Changes to a three-helix minibinder against a bacterial carrier domain

A serine at the start of a helix is the landmark of this site. In carrier domains, the serine of an Asp-Ser-Leu motif is normally where the phosphopantetheine arm is attached. The target here is a carrier domain-containing protein from Pseudomonadota, and the binder is a minibinder of 72 residues. Nothing was measured in the laboratory: the structures and the binding outcomes are all computed predictions.

Target sequence: MSMTTEQISQDLMTFLREEFPGQGNELTEEMNLLDDWFLDSLSIVDVVMFLESHFDIAVDRKDITGDNFHSVVALTRYVEQQING

Starting binder sequence: PSMSREERREIRERLEEIKERAEEIAERRGLDIEDDPEEAFRIAVEELSGDPEERRAVDLLLVAFILMRERR

Structure prediction before any mutation:
């Protein structure tokens, strides 16, 4: 079964809320994770590890960009592209 | 199907150690890792030997630091 965009987004929201509970209540899909939410460089690597293990994809270092990582919306589109490629 | 939560936690702990080592190296060299992460991480890679997973973790940390710096 392939995952839908909505399922990918939900899994990402659940992961972020569980791993960063102090900020989780305010998380929205469009919230900027790099500026407004509590992500730092270690947290970005945590997200990469989650993407790879949970969605069974390989994240190329060139893809670790603001365009792909700035929000759950952006991450969802990136993951969908990697799964559906 | 996914990697266990325990395995991710273990990797995160190693990443924290690597970051702390890079910060110590940068401080000795008069560098702030937030200002010049490429130099600090290059030096840290040379001091951290040889484990391929550790090397990848350092590469990912460097890319993440550059990303955070550029969005400022």

The landmark is target Ser41. Beside it, target Leu42, Val45 and Met49 offer a greasy surface, ringed by acids such as Glu19, Asp35, Asp40, Asp46 and Glu52. In the starting model, the binder met this surface with helices 1 and 3. Binder Leu15, Leu60 and Leu61 touched target Val45, while binder Arg12, Arg56 and Arg71 paired with target acids. This starting design was the first parent sequence.

1. The first candidate carried two changes, glutamate 24 to arginine and arginine 71 to alanine. Glu24, on helix 1, had no steady target contact. Arg71, near the end of helix 3, lay against target Leu34 and formed a salt bridge with target Asp35. Predicted affinity was essentially unchanged, and the parent sequence stayed. Ala71 still touched Leu34 but, having no charge, lost the salt bridge, which suggests that the pairing added little.

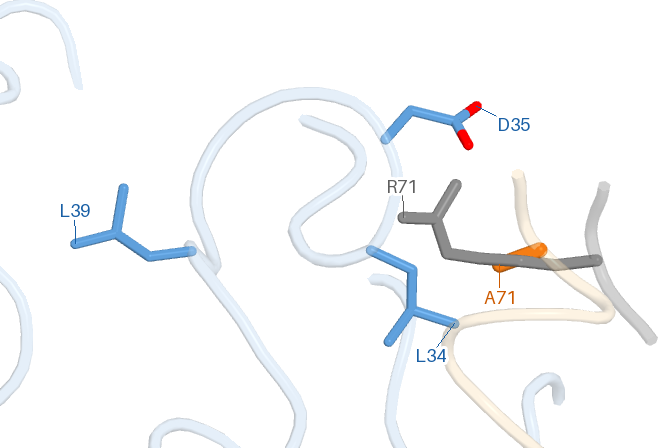
Close-up of arginine 71 to alanine near target Leu34, Asp35 and Leu39, with the old side chain gray, the new one orange and the target's residues blue. In every panel, a dashed line is a polar contact in that particular model; the text goes by what most predictions agree on, which may be fewer bonds.

2. This candidate changed valine 63 to glycine. On helix 3, Val63 rested against target Arg61 and Ile64. The modelled interaction became neither clearly stronger nor clearly weaker, so the parent sequence was kept. Gly63, with no side chain, only grazed the same two residues. Binder Leu60 moved from target Val45 to Ile64, and this new contact may have made up for part of the loss.

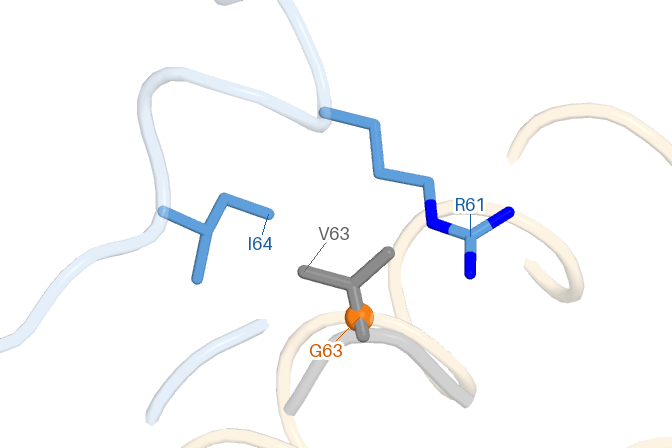
Close-up of valine 63 to glycine beside target Arg61 and Ile64.

3. Two changes came together: lysine 19 to glutamate and leucine 67 to isoleucine. Lys19, on helix 1, lay along target Leu42; Leu67, on helix 3, touched target Leu34 and Thr65. Predicted affinity fell, and the parent sequence stood. Glu19 had only a marginal contact with Leu42. Ile67 kept Thr65 and gained Ile44 and Ile64, but lost Leu34. A negative charge near an acidic surface may have hurt, though the pair cannot be separated.

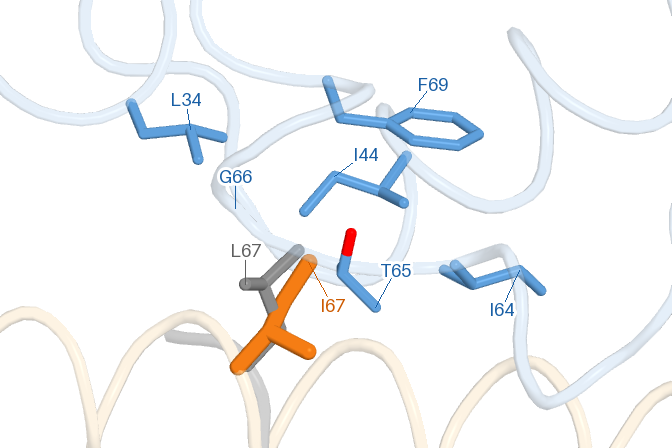
Close-up of leucine 67 to isoleucine among target Leu34, Ile44, Ile64, Thr65, Gly66 and Phe69.

4. Serine 2 to tyrosine was the only change here. Ser2 sat in the loop before helix 1, against target His54. The larger aromatic side chain left predicted affinity about where it had been, and the parent sequence was retained. Tyr2 still met His54, and binder Met68 picked up target Phe38. The extra aromatic bulk apparently found little new to hold at this edge of the site.

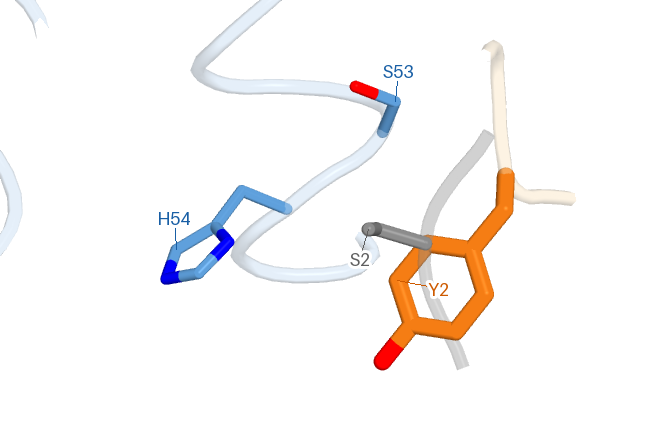
Close-up of serine 2 to tyrosine near target Ser53 and His54.

5. Next came aspartate 59 to asparagine with leucine 60 to proline, both on helix 3. Asp59 had brushed target Arg61, and Leu60 had lain against target Val45. The modelled interaction got much weaker, and the parent sequence remained. The model no longer placed the binder reliably, so no new contacts can be read from it. Proline tends to break a helix, a likely cause, although the loss of charge at 59 was not tested separately.

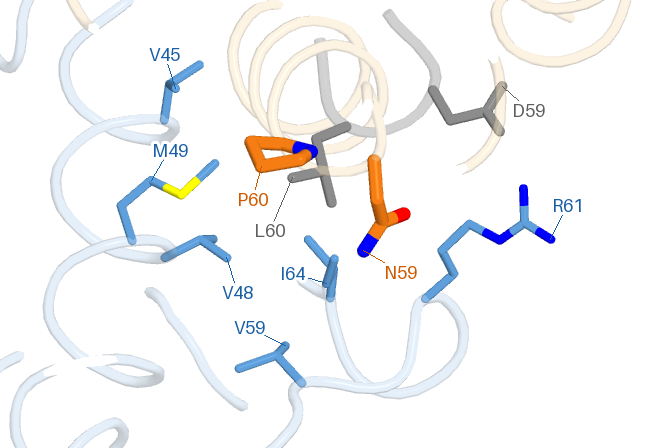
Close-up of aspartate 59 to asparagine and leucine 60 to proline, with target Val45, Val48, Met49, Val59, Arg61 and Ile64.

6. This candidate paired leucine 15 to methionine with methionine 68 to isoleucine. Leu15, on helix 1, touched target Val45; Met68, on helix 3, touched target Asp40 and Ile44. Predicted affinity showed no real movement, and the parent sequence was not replaced. Met15 kept Val45 and added Leu42, while Ile68 held both of the old contacts. One greasy side chain of similar size probably stood in for another at each position.

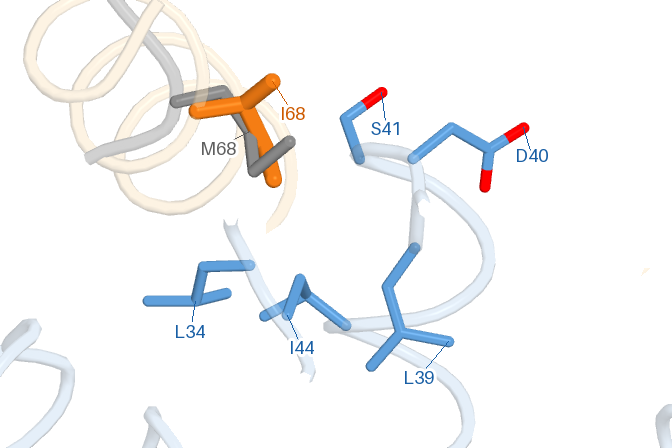
Close-up of methionine 68 to isoleucine near target Leu34, Leu39, Asp40, Ser41 and Ile44.

7. Arginine 12 to lysine was combined with leucine 15 to glutamate, both on helix 1. Arg12 made salt bridges with target Glu19 and Asp46, and Leu15 touched target Val45. Predicted affinity was lower, leaving the parent sequence in place. Lys12 kept its positive charge but lost both salt bridges, and each new side chain only skimmed Leu42. A charged glutamate on a greasy patch is a plausible cause, but the lysine may share the blame.

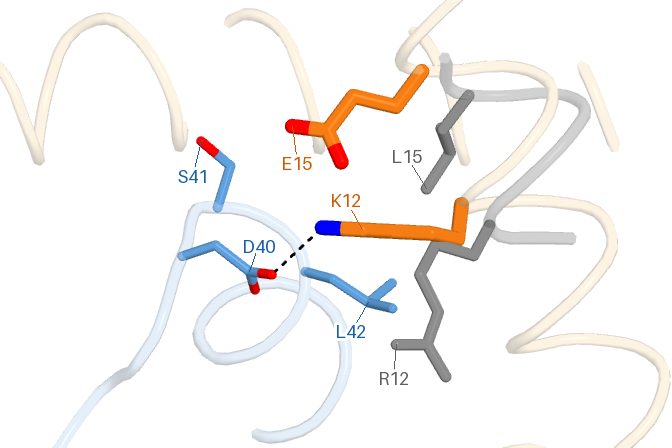
Close-up of arginine 12 to lysine and leucine 15 to glutamate near target Asp40, Ser41 and Leu42, with the old binder laid onto the new pose.

8. Here leucine 15 became alanine and leucine 67 became valine. The old side chains had touched target Val45 and target Leu34 and Thr65, respectively. The modelled interaction weakened, and the parent sequence was kept. Ala15 scarcely reached Leu42 and lost Val45. Val67 held its old contacts and added Ile44 and Ile64, so the contacts point toward the shortened residue 15, without proving it.

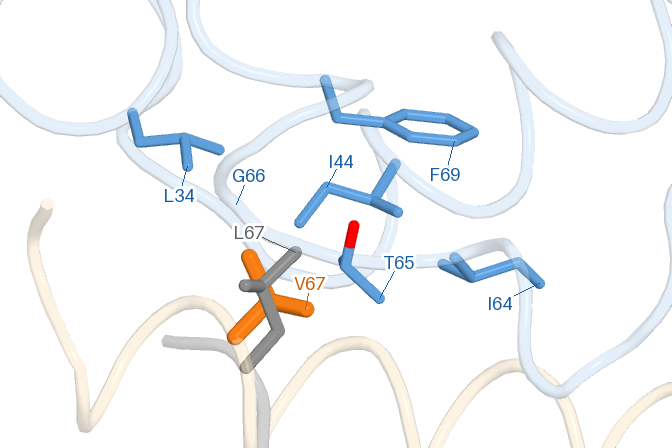
Close-up of leucine 67 to valine among target Leu34, Ile44, Ile64, Thr65, Gly66 and Phe69.

9. Arginine 71 to lysine tested another basic residue at this position. Arg71 touched target Leu34 and paired with target Asp35. There was no meaningful difference in predicted affinity, and the parent sequence stayed. Lys71 kept Leu34 but did not form the salt bridge, despite its positive charge. The contact with Leu34 seems to have been enough here.

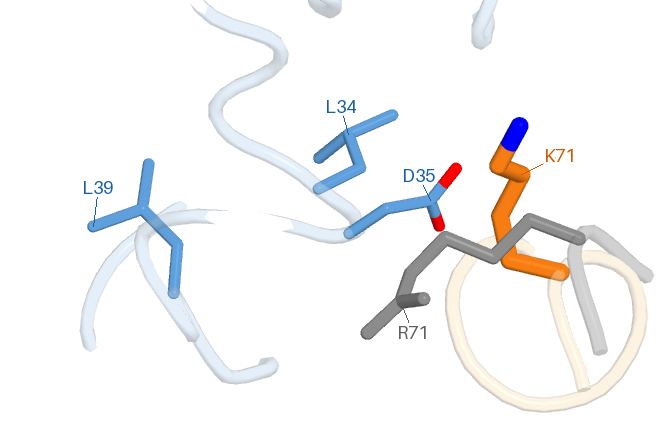
Close-up of arginine 71 to lysine near target Leu34, Asp35 and Leu39.

10. At the same position, arginine 71 to isoleucine replaced the charge with a greasy side chain. Again, the contacts at stake were target Leu34 and the salt bridge with Asp35. Predicted affinity neither rose nor fell appreciably, so the parent sequence carried on. Ile71 touched Leu34 alone, which fits the view that the charge pair was dispensable.

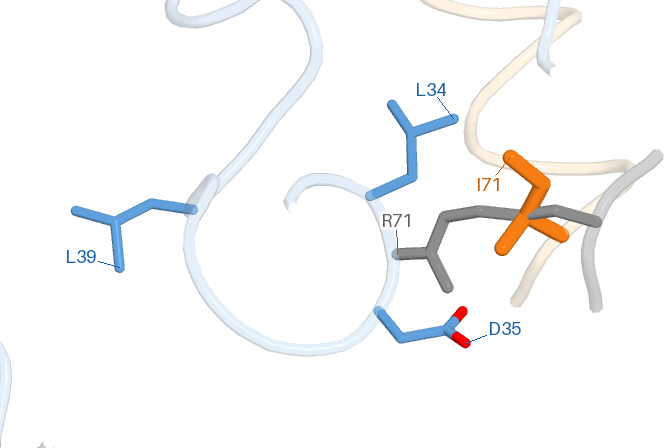
Close-up of arginine 71 to isoleucine near target Leu34, Asp35 and Leu39.

11. Leucine 15 to alanine was now tried by itself. Leu15 had been in contact with target Val45 from helix 1. Predicted affinity decreased, and the parent sequence was unchanged. Ala15 lost Val45 and had only a faint contact with Leu42. With no other change present, the drop can be assigned to this position, and the shorter side chain probably left the greasy patch poorly covered.

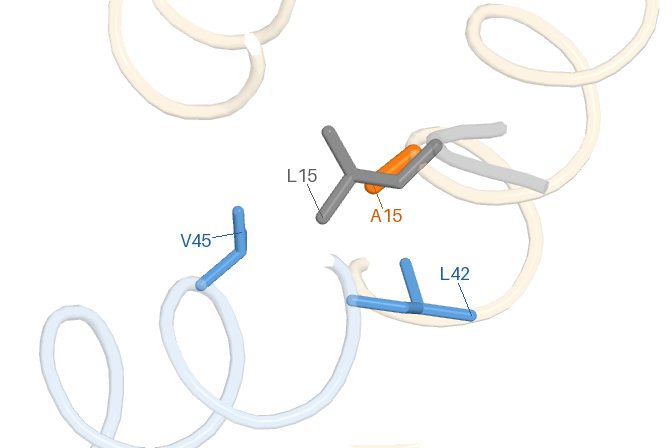
Close-up of leucine 15 to alanine near target Leu42 and Val45.

12. Alanine 57 to leucine was a single change on helix 3, where Ala57 had no steady target contact. Predicted affinity rose by a large margin, and Leu57 was carried forward in a new parent sequence. The new side chain reached target Met49, and binder Arg8 also came to touch Met49. Added greasy surface against Met49 is the likely reason. The gain came even though binder Glu53 now sat near target Glu52, a pairing of like charges.

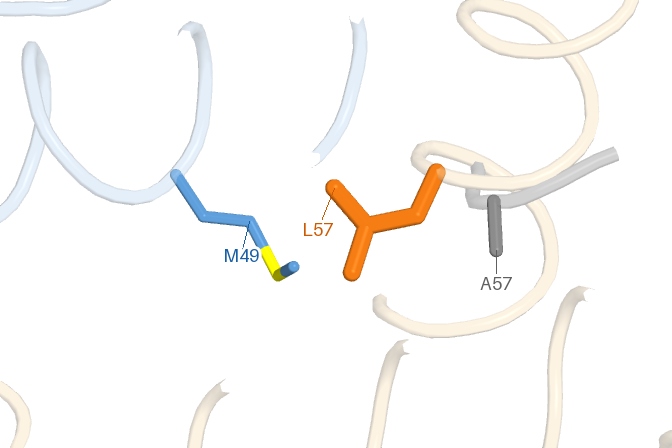
Close-up of alanine 57 to leucine beside target Met49.

13. Built on that parent, this candidate changed arginine 28 to glutamate and arginine 71 to alanine. Arg28, on helix 1, had no steady target contact; Arg71 touched target Leu34 and paired with Asp35. The modelled interaction got stronger, and both changes were carried forward. Ala71 kept Leu34, Glu28 touched nothing steadily, and the side chain of binder Arg72 gained a hydrogen bond to the backbone of target Leu39. That bond may have helped, but neither change can be credited alone.

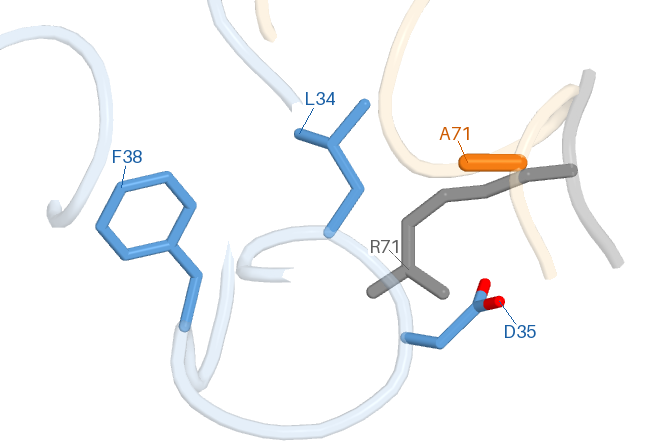
Close-up of arginine 71 to alanine near target Leu34, Asp35 and Phe38.

14. Lysine 19 to tyrosine and leucine 62 to tryptophan came next. In this parent, Lys19 only grazed target Ser41, and Leu62, on helix 3, had no steady target contact. Predicted affinity dropped sharply, and the parent sequence was kept. Tyr19 made no steady contact, while Trp62 just brushed target Arg61. Two bulky aromatic residues may have fitted poorly, but the contacts do not show which one did the damage.

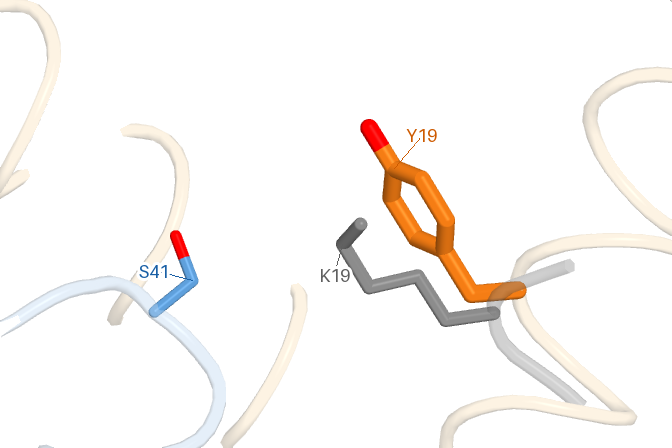
Close-up of lysine 19 to tyrosine near target Ser41.

15. Valine 45 to alanine was joined by methionine 68 to valine. Val45 of the binder, on helix 2, had no steady target contact; Met68 touched target Leu34, Phe38, Asp40 and Ile44. Predicted affinity increased, and the pair entered the parent sequence. Val68 kept only Asp40, and Ala45 still touched nothing steadily. Fewer contacts alongside a better prediction leave this result unexplained.

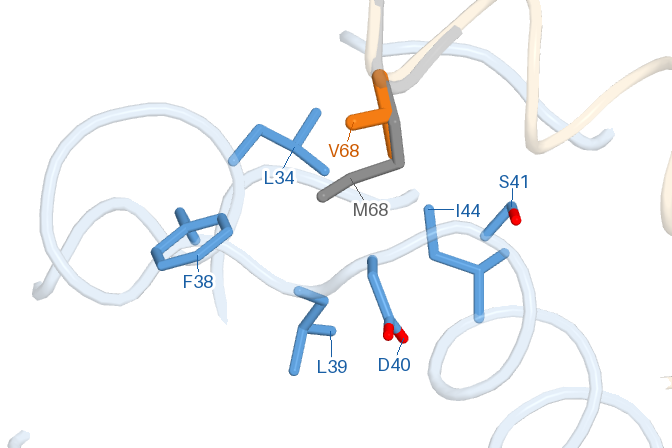
Close-up of methionine 68 to valine near target Leu34, Phe38, Leu39, Asp40, Ser41 and Ile44.

16. Arginine 5 to histidine altered the start of helix 1. Arg5 lay against target Glu19, formed a salt bridge with it, and made a hydrogen bond to the backbone of target Glu18. Predicted affinity stayed level, and the parent sequence held. His5 made a hydrogen bond to Glu19 in place of that set. One polar link to the acid may have been sufficient.

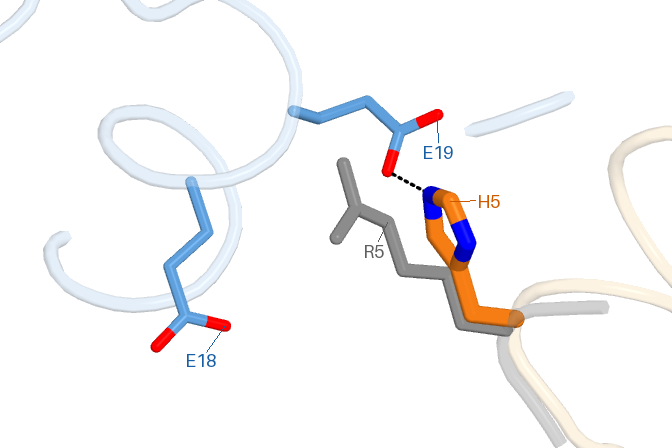
Close-up of arginine 5 to histidine near target Glu18 and Glu19.

17. Isoleucine 11 to alanine was paired with aspartate 35 to glutamate. Ile11, on helix 1, touched target Met49; the binder's Asp35, in a loop, had no steady target contact. The modelled interaction was of similar strength, and the parent sequence remained. Ala11 still touched Met49, and binder Met3 joined it there, while Arg8 lost target Phe15 and its salt bridge with Glu19. The new contact may have offset those losses.

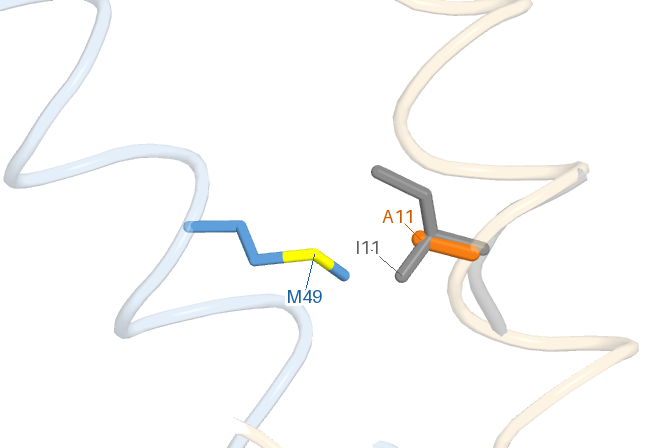
Close-up of isoleucine 11 to alanine beside target Met49.

The best design overall was therefore the parent sequence set in trial 15. It differs from the start by Leu57, Glu28, Ala71, Ala45 and Val68, and its predicted affinity is far higher than the starting design's.

Final binder sequence: PSMSREERREIRERLEEIKERAEEIAEERGLDIEDDPEEAFRIAAEELSGDPEERRLVDLLLVAFILVREAR

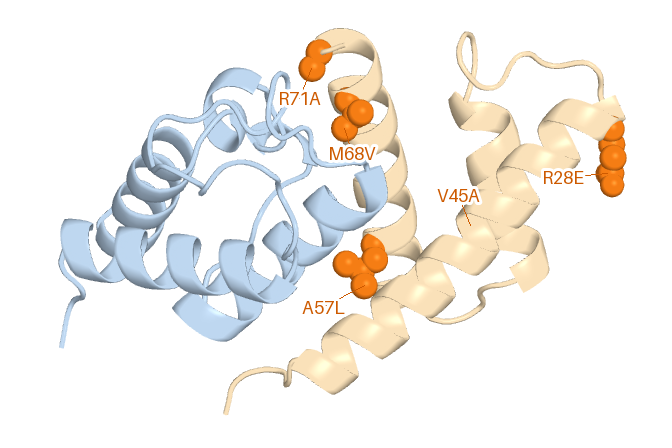
The whole final complex, with the target pale blue, the binder pale orange and the side chains that differ from the start shown as orange spheres.

What this target wants from a binder, as far as the predictions go, is a greasy core with basic residues around it. The clearest lessons come from single changes. Position 57 favors leucine over alanine, with target Met49 as its partner. Position 15 favors leucine over alanine, against target Val45; methionine was tolerated there alongside another change, while glutamate appeared in a pair that weakened.

On helix 3, greasy residues at 60, 61, 64 and 67 line the final interface. Leucine is the safer choice at 67, although both alternatives were tried only with other changes. Position 68 accepted isoleucine and valine, each in a pair. At 71, contact with target Leu34 survived every change, and the salt bridge to Asp35 looked dispensable.

Around the core, arginines at 8, 12 and 56 face target acids in the final model. Arginine at 12 is favored only tentatively over lysine, while histidine did as well as arginine at 5. The predictions advise against proline within helix 3 and a short or charged residue at 15. They also urge caution with glutamate or tyrosine at 19, since both appeared only in pairs that weakened.